The target is glutaredoxin from Bacillota.

Target sequence: MNPAEIIIIADGEATACCTEAPDLHTQIRYLAQGLSLAYGDQLTVEFLDLRQAPDHPLVRQVQAEGRRLPLLIFNREVKFEGGIPLLALKTMLERAGIFPRNGGESR

Starting nanobody, numbered sequentially along the chain: QVQLQESGGGLVQAGGSLRLSCTTSGLTSSIYYLSWFRQAPGEEREFVGAISRGGGGTDYADSVKGRFTISRDNAKNTFYLQMNSLKTEDTAVYYCAATLGYGFPRESSVDYWGQGTQVTVSS

Computed backbone of the complex, before any changes:
């Protein structure tokens, strides 16, 4: 079984324009860690901080395309940009058959 | 539908330099980034470096930073691995690789591999 891939790209110094959340970088890092914890080996989750890896090939590619950060890539495709809505993310994963590791659901 | 062909491998003395080439053909507009990997005998294949399609973004393994440079020539559909200050531990088969779409630069994200070219660094 091949795990689904999530890549989150964010600007570690950006503040979300519509929220006064402290340290957007920390919140997105915790999201990435939480996804890994909740979904386990069903997902591989990578986080790229624009400020720490400005020359990374994926960072340069999304900047050249004018993508808005934060950005979430699911299975090679941009699914969210300019924000990562948690309910929409959970729904997307459920439609892909990916559920939290509480187990119990059998077919 | 992407073909990759490496060239430029060979025997070189330690401290020397060598430039590998990878020519791309087929549906190359689908390529998001190009990578080099290497595999020494008995070892797992390891990431060497990658370059974005536009050429502005690169990443390198720590073991080669400062010694290896990836570049590209859009007119020739070719990208290069310039290897300087070569060491005997750089001896390996070197592979070019293409990733279609937004995959993280690692072996599992590679969609197409070249056949590999042998680089041997002797003292």
């Amino acid at each position: 079984m091949n795990p689904a891939e999530i890549i989150i790209i964010a600007d570690g110094e950006a503040t979300a324009c519509c929220t006064e959340a402290p340290d957007l970088h920390t919140q997105i890092r915790y999201l990435a860690q939480g996804l890994s914890l909740a979904y386990g080996d069903q997902l591989t989750v990578e986080f790229l901080d624009l400020r720490q890896a400005p020359d990374h090939p994926l960072v340069r590619q999304v900047q050249a395309e004018g993508r808005r950060l934060p950005l979430l890539i699911f299975n090679r495709e941009v699914k969210f940009e300019g924000g990562i809505p948690l309910l929409a993310l959970k729904t997307m994963l459920e439609r892909a058959g990916i559920f939290p590791r509480n187990g119990g659901e059998s077919r | 539908q992407v073909q990759l062909q490496e060239s430029g491998g060979g025997l070189v003395q330690a401290g020397g330099s060598l430039r590998l080439s990878c020519t791309t053909s087929g549906l190359t507009s689908s390529i998001y980034y190009l990578s080099w990997f290497r595999q020494a005998p008995g070892e797992e294949r390891e990431f060497v470096g990658a370059i974005s399609r536009g050429g502005g973004g690169t990443d390198y393994a720590d073991s080669v930073k400062g010694r290896f440079t990836i570049s590209r020539d859009n007119a020739k559909n070719t990208f290069y691995l310039q290897m300087n200050s070569l060491k005997t531990e750089d001896t390996a088969v070197y592979y070019c690789a293409a990733t279609l779409g937004y995959g993280f630069p690692r072996e599992s994200s590679v969609d197409y591999w070249g056949q590999g070219t042998q680089v041997t660094v002797s003292s």

All structures and binding outcomes here are computer predictions, not measurements.

## Variant 1

What happens on changing the binder's Ser109 to Thr, in CDR3?

The variant is predicted to bind worse. Ser109 makes a backbone hydrogen bond to target Arg76, whereas the Thr variant cannot be placed reliably on the target. Threonine's extra methyl group may disturb the loop, but the contacts do not show this. The starting design remains the template.

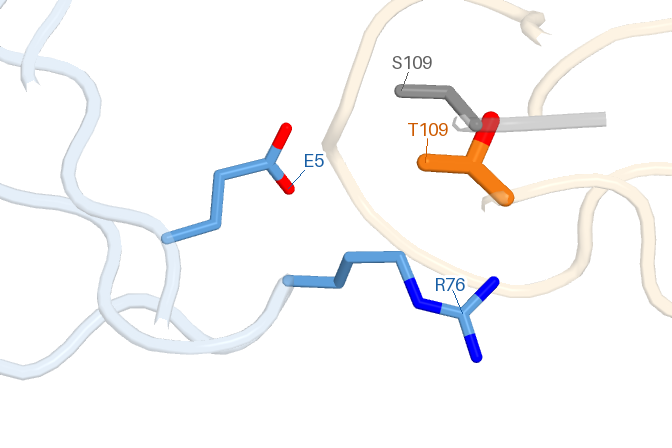
Ser109 to Thr beside target Glu5 and Arg76, with the old side chain gray, the new one orange and target residues blue. Dashes in these pictures mark polar contacts in a single prediction; the description keeps to bonds found in a majority of the models.

## Variant 2

How does the binder respond to Thr58 to Ile in CDR2, together with Gly103 to Ala and Ser108 to Arg in CDR3?

Predicted affinity decreases. In the template, Thr58 bonds backbone to backbone with target Asp55, Gly103 grazes target Glu5, Ile7, Leu58 and Arg76, and Ser108 lies near that same arginine. The variant's binding geometry is uncertain. Crowding or charge repulsion could contribute, but no single replacement can be blamed.

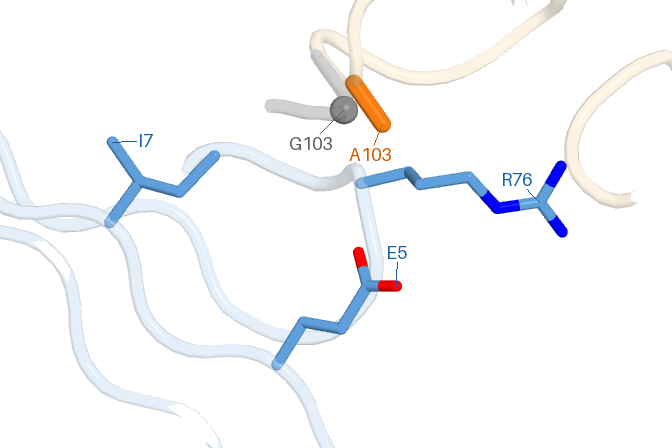
Gly103 to Ala, with target Glu5, Ile7 and Arg76.

## Variant 3

What follows from Asp111 to Tyr in CDR3?

A weaker binder is expected. Asp111 forms a salt bridge with target Arg76, and with Tyr no dependable complex emerges. A neutral ring cannot supply the same charge pairing, which probably accounts for the loss.

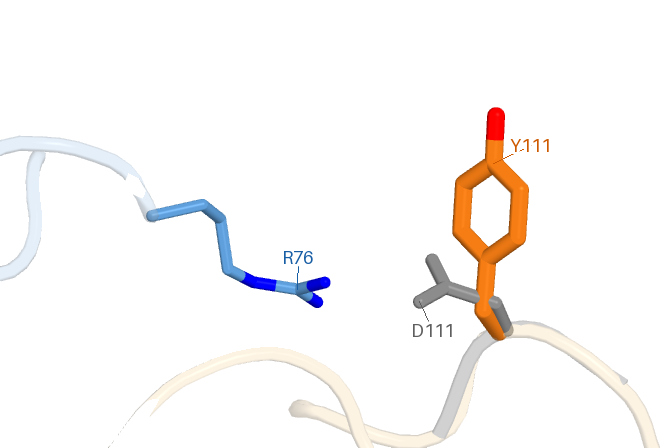
Asp111 to Tyr, overlaid on the template's pose beside target Arg76.

## Variant 4

How does Tyr102 to Glu, in CDR3, affect binding?

It is predicted to bind worse. Tyr102 rests against target Leu58, Val62, Ile73, Arg76 and Val78, hydrogen bonds to Glu65 and pairs its backbone with that of Arg76. The Glu variant has no convincing placement. A carboxylate is likely a poor match for a mostly nonpolar patch bordered by another glutamate.

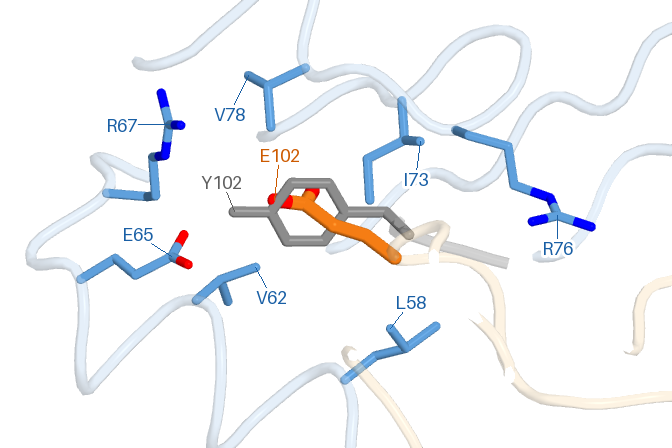
Tyr102 to Glu, overlaid on the template's pose among target Leu58, Val62, Glu65, Arg67, Ile73, Arg76 and Val78.

## Variant 5

What is the effect of Tyr33 to Phe in CDR1?

Predicted affinity increases greatly. Tyr33 lies against target Leu58, while Phe33 also reaches Pro57 and Gln61 on the same helix. Binder Gly54 gains backbone hydrogen bonding to target Gln61, and binder Tyr102 now presses against target Glu65. Removing the hydroxyl apparently lets the ring and neighboring loops sit more snugly. This variant becomes the template.

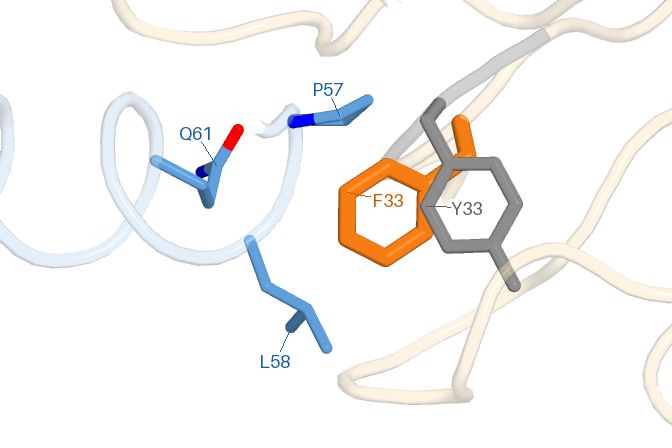
Tyr33 to Phe, with target Pro57, Leu58 and Gln61.

## Variant 6

What does Thr99 to Asp do in CDR3?

The variant is expected to be a much weaker binder. Thr99 only brushes target Arg76. Although Asp could in principle pair with that arginine, no reliable binding mode appears. A charge at the base of CDR3 may upset the loop's shape, but the contacts leave the cause open.

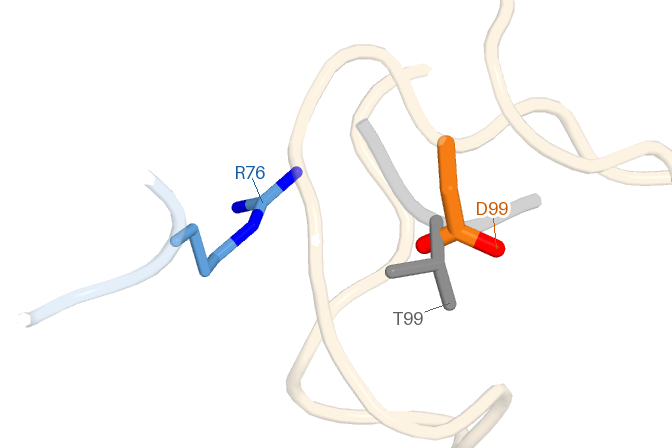
Thr99 to Asp, near target Arg76.

## Variant 7

How does Asp111 to Asn in CDR3 compare with the template?

It is predicted to bind worse. The salt bridge to target Arg76 becomes a hydrogen bond. Since Asn is close to Asp in size and keeps the same partner, the negative charge itself seems to matter, consistent with the earlier Tyr replacement.

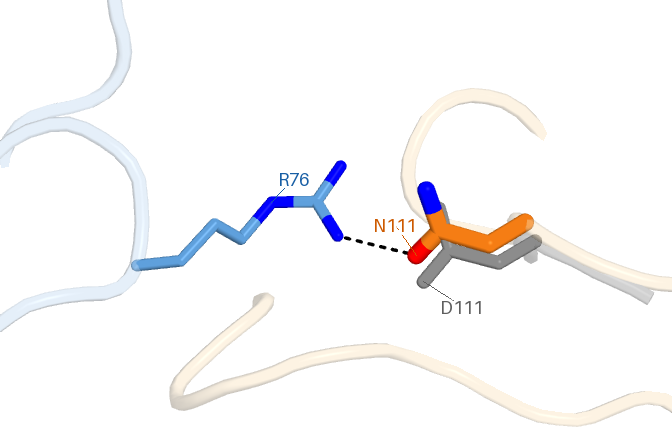
Asp111 to Asn, with target Arg76.

## Variant 8

What comes of combining Tyr102 to Asp, Gly103 to Leu and Arg106 to Thr in CDR3?

Predicted affinity decreases sharply. The replacements remove the ring covering the target's nonpolar patch, add bulk where glycine skims the surface, and give up the salt bridges from Arg106 to target Glu5 and Glu46. The resulting complex is poorly defined, and any of these changes could be responsible.

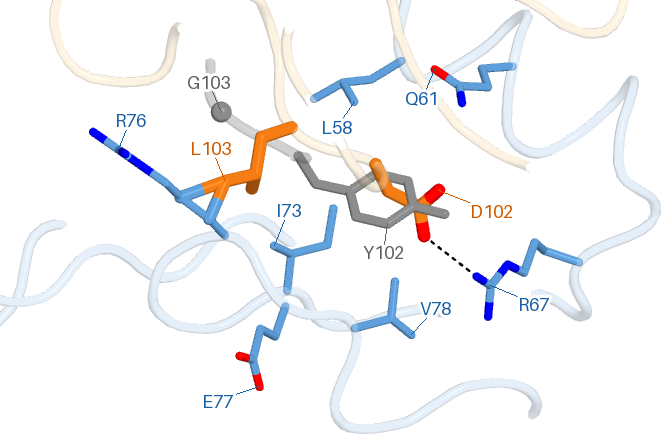
Tyr102 to Asp and Gly103 to Leu, with target residues including Leu58, Ile73, Arg76 and Val78.

## Variant 9

What happens with Arg106 to Lys alone, in CDR3?

The nanobody is expected to be a weaker binder. Lys keeps the salt bridges to target Glu5 and Glu46 but loses arginine's packing against Glu46. The backbone pairing of binder Gly54 with target Gln61 also disappears. Arginine's broad, flat guanidinium group may provide a fit that charge alone does not.

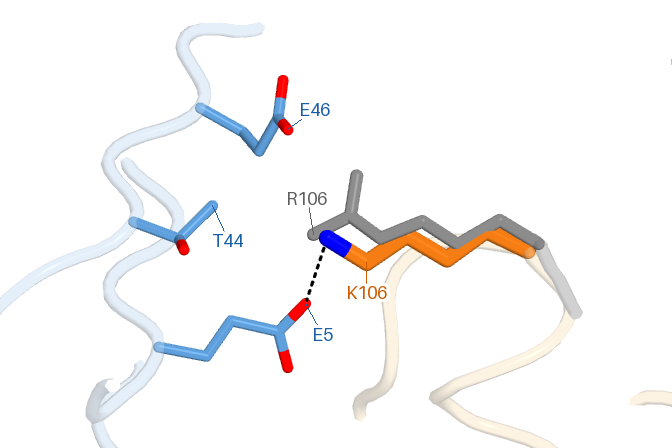
Arg106 to Lys, with target Glu5, Thr44 and Glu46.

## Variant 10

How do Phe33 to Ile in CDR1, Gly55 to Asp in CDR2 and Ser109 to His in CDR3 fare together?

The variant is predicted to bind far worse. Where Phe33 covers target Pro57, Leu58 and Gln61, Ile33 scarcely reaches Pro57. Binder Tyr32 loses its packing against target Gln61, and binder Gly54 and Thr58 lose their backbone pairings with target Gln61 and Asp55, respectively.

There are new contacts too: binder Asp55 forms a salt bridge with target Arg60 and touches Ala64, while binder His109, Ile31 and Phe104 meet target Glu5, Gln61 and His56, respectively. These seem not to offset a looser fit along the helix, though the replacements' effects cannot be separated.

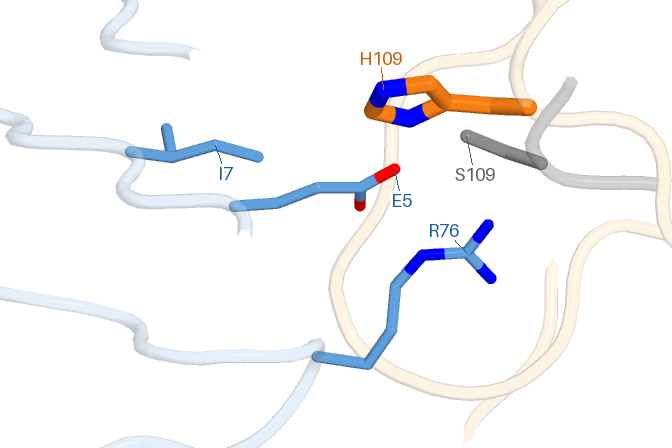
Ser109 to His, with target Glu5, Ile7 and Arg76.

## Variant 11

What results from Gly55 to Glu and Gly57 to Val in CDR2, plus Leu100 to Tyr in CDR3?

A much weaker binder is expected. In the template, Gly55 skims target Arg60 and Ala64, Gly57 skims target Asp55, His56, Pro57 and Arg60, and Leu100 makes a backbone hydrogen bond to target Arg76. The variant finds no clear seat. The glycine positions may offer little room or require unusual backbone angles, but Tyr100 could also contribute.

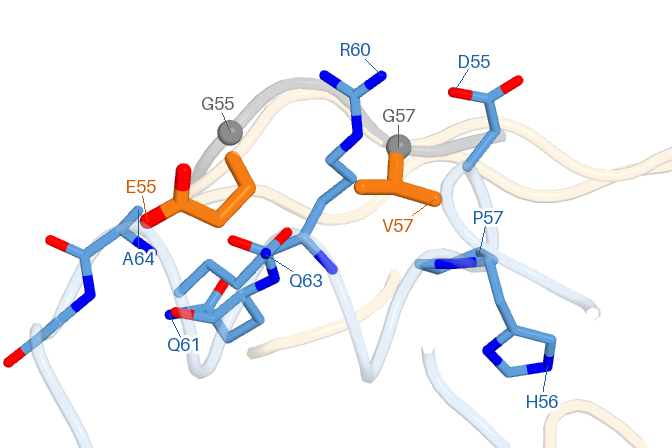
Gly57 to Val and Gly55 to Glu, overlaid on the template's pose near target Asp55, His56, Pro57, Arg60 and Ala64.

## Variant 12

How does the binder take Tyr102 to Leu in CDR3?

Predicted affinity decreases steeply. In this template, Tyr102 spans the nonpolar patch and hydrogen bonds to target Glu65 and Arg67. With Leu, the binder's placement is doubtful. Hydrophobicity alone appears insufficient: a shorter, branched side chain may fail to follow this surface.

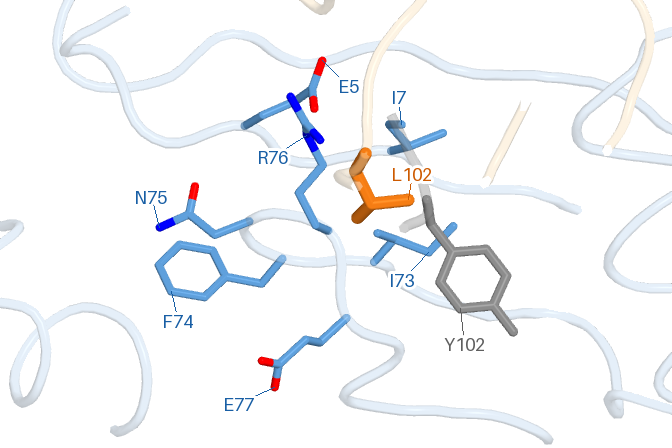
Tyr102 to Leu, overlaid on the template's pose with target residues including Glu5, Ile7, Ile73 and Arg76.

## Variant 13

What about Ser108 to Ala in CDR3?

This variant is predicted to bind worse. Both residues make only glancing contact with target Arg76, so the local contacts offer no explanation. Nearby, binder Phe104 takes over from Pro105 against target His56, and binder Arg106 loses its packing against target Glu46. Serine may therefore help shape the loop.

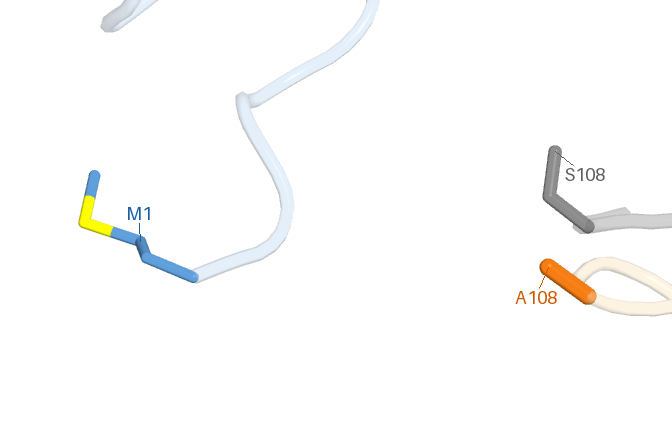
Ser108 to Ala, with target Met1.

## Variant 14

What changes with Tyr32 to Arg in CDR1?

The variant is expected to be a stronger binder. Arg32 keeps tyrosine's contact with target Gln61 and adds a salt bridge to Glu65, which apparently outweighs the nearby positive charge of target Arg67.

Elsewhere, binder Ser52 meets target Gln61, binder Gly55 gains a backbone hydrogen bond to target Arg60, and binder Phe104 replaces Pro105 against target His56. Binder Gly54 loses its backbone pairing with target Gln61, and binder Leu100 its bond to target Arg76. Arg32 joins Phe33 in the template.

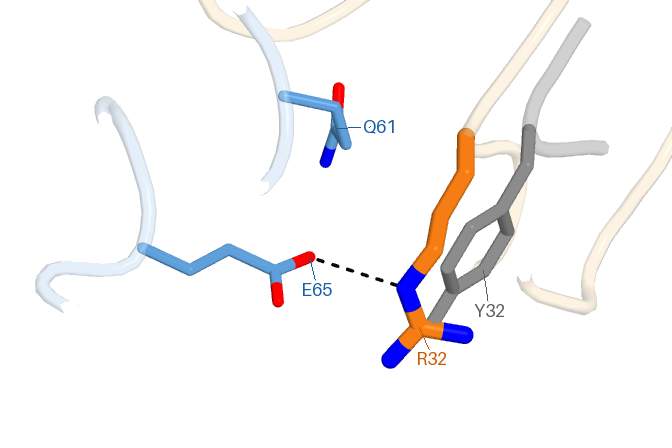
Tyr32 to Arg, with target Gln61 and Glu65.

## Variant 15

With Arg32 in place, how does Thr99 to Asp in CDR3 behave?

It is again predicted to bind far worse. Thr99 has no persistent target contact here, yet the Asp variant yields no trustworthy complex. Lost contacts cannot explain this, which suggests an effect on the binder's own conformation.

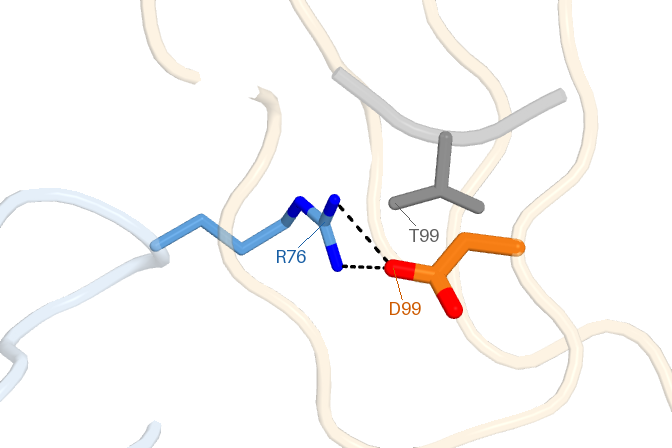
Thr99 to Asp, shown with target Arg76.

## Variant 16

What is the joint effect of Leu100 to Thr, Tyr102 to Met and Phe104 to Ile in CDR3?

Predicted affinity increases. Thr100 makes a backbone hydrogen bond to target Arg76 that Leu100 lacks in the template. Met102 gives up tyrosine's hydrogen bonds to target Glu65 and Arg67 and its packing against Arg76 and Glu77. It still covers target Leu58, Val62, Glu65, Ile73 and Val78, adds Gln61 and keeps the backbone pairing with Arg76. Ile104 retains target Ile7 and His56 but lets go of Glu46 and Leu48, and binder Ser52 leaves target Gln61.

Flexible, unbranched methionine may follow the patch in a way leucine cannot, but the gain belongs to the combination. All three replacements enter the template.

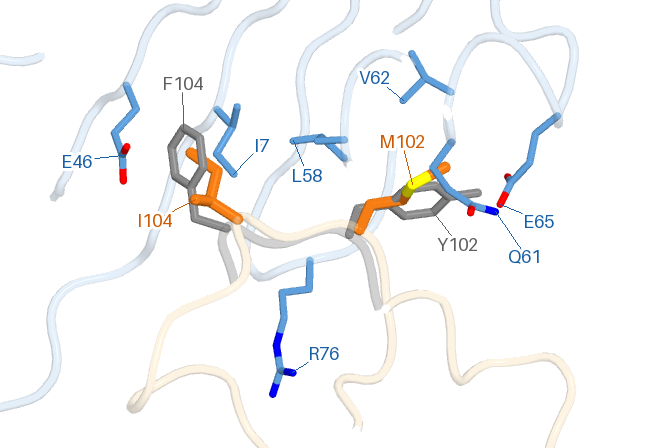
Tyr102 to Met and Phe104 to Ile, with target Ile7, Glu46, Leu58, Gln61, Val62, Glu65 and Arg76.

## Variant 17

Where do Thr99 to Asp, Met102 to Tyr and Ser109 to Thr, all in CDR3, lead?

The variant is predicted to bind worse. Asp99 now forms a salt bridge with target Arg76, which Thr99 only grazes. Thr109 packs and hydrogen bonds with that arginine in place of serine's backbone bond, and binder Gly103 and Ile104 add backbone bonds to it. Tyr102 recovers its hydrogen bonds to target Glu65 and Arg67.

However, binder Ile104 trades target Ile7 for Pro57, and binder Ser52 and Gly54 lose hydrogen bonds to target Pro57 and Gln61. Gathering around the arginine may pull the rest of the interface out of line. Asp99 and Thr109 each lower predicted affinity in earlier templates, so Tyr102 cannot be singled out. The template is unchanged.

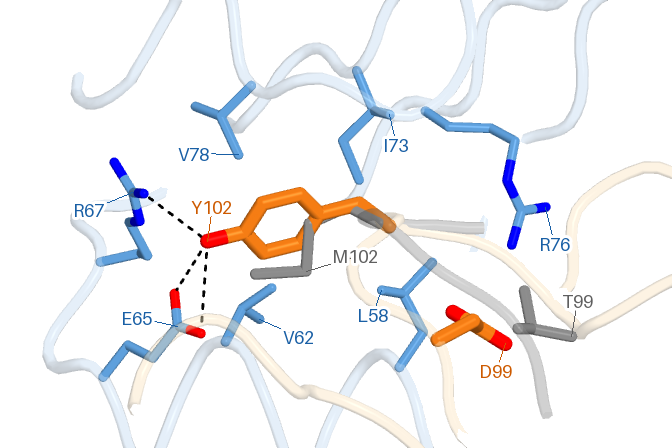
Met102 to Tyr and Thr99 to Asp, with target Leu58, Val62, Glu65, Arg67, Ile73, Arg76 and Val78.

## What the predictions favor

The best design is variant 16, carrying Tyr32 to Arg, Tyr33 to Phe, Leu100 to Thr, Tyr102 to Met and Phe104 to Ile. It is predicted to bind far better than the starting nanobody, with moderate confidence in the modelled interface.

Final sequence: QVQLQESGGGLVQAGGSLRLSCTTSGLTSSIRFLSWFRQAPGEEREFVGAISRGGGGTDYADSVKGRFTISRDNAKNTFYLQMNSLKTEDTAVYYCAATTGMGIPRESSVDYWGQGTQVTVSS

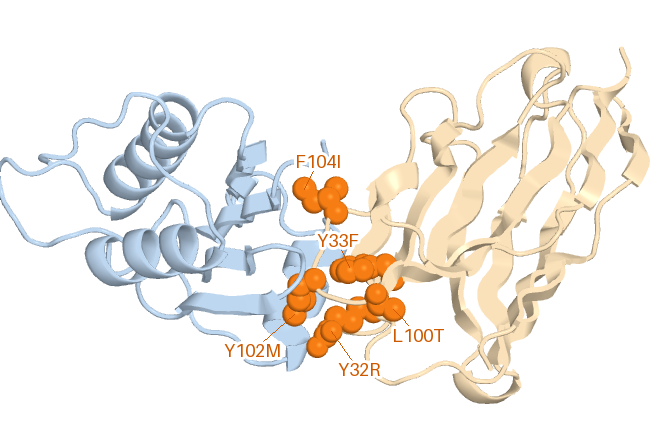
The final complex, with the target pale blue, the binder pale orange and side chains that differ from the start as orange spheres.

Along the target helix, the predictions favor a nonpolar aromatic ring at binder position 33, against target Pro57, Leu58 and Gln61, and Arg at binder position 32 to pair with target Glu65. The patch around target Leu58, Val62, Ile73 and Val78 suits a long, largely nonpolar residue at binder position 102: Tyr, or Met in company with Thr100 and Ile104. Binder position 104 supplies hydrophobic contact with target Ile7 and His56. Complementary charges complete the interface, with binder Arg106 facing target Glu5 and Glu46, and binder Asp111 facing target Arg76.

In the binder, the predictions disfavor Glu or Leu at 102, Asp at 99, a neutral residue at 111, and even the conservative Lys106, Ala108 and Thr109. They also lean toward keeping Gly55, Gly57 and Gly103, though that evidence comes only from combined replacements. Added salt bridges are not favored when they come with a looser fit of CDR1 or CDR2 against the target helix.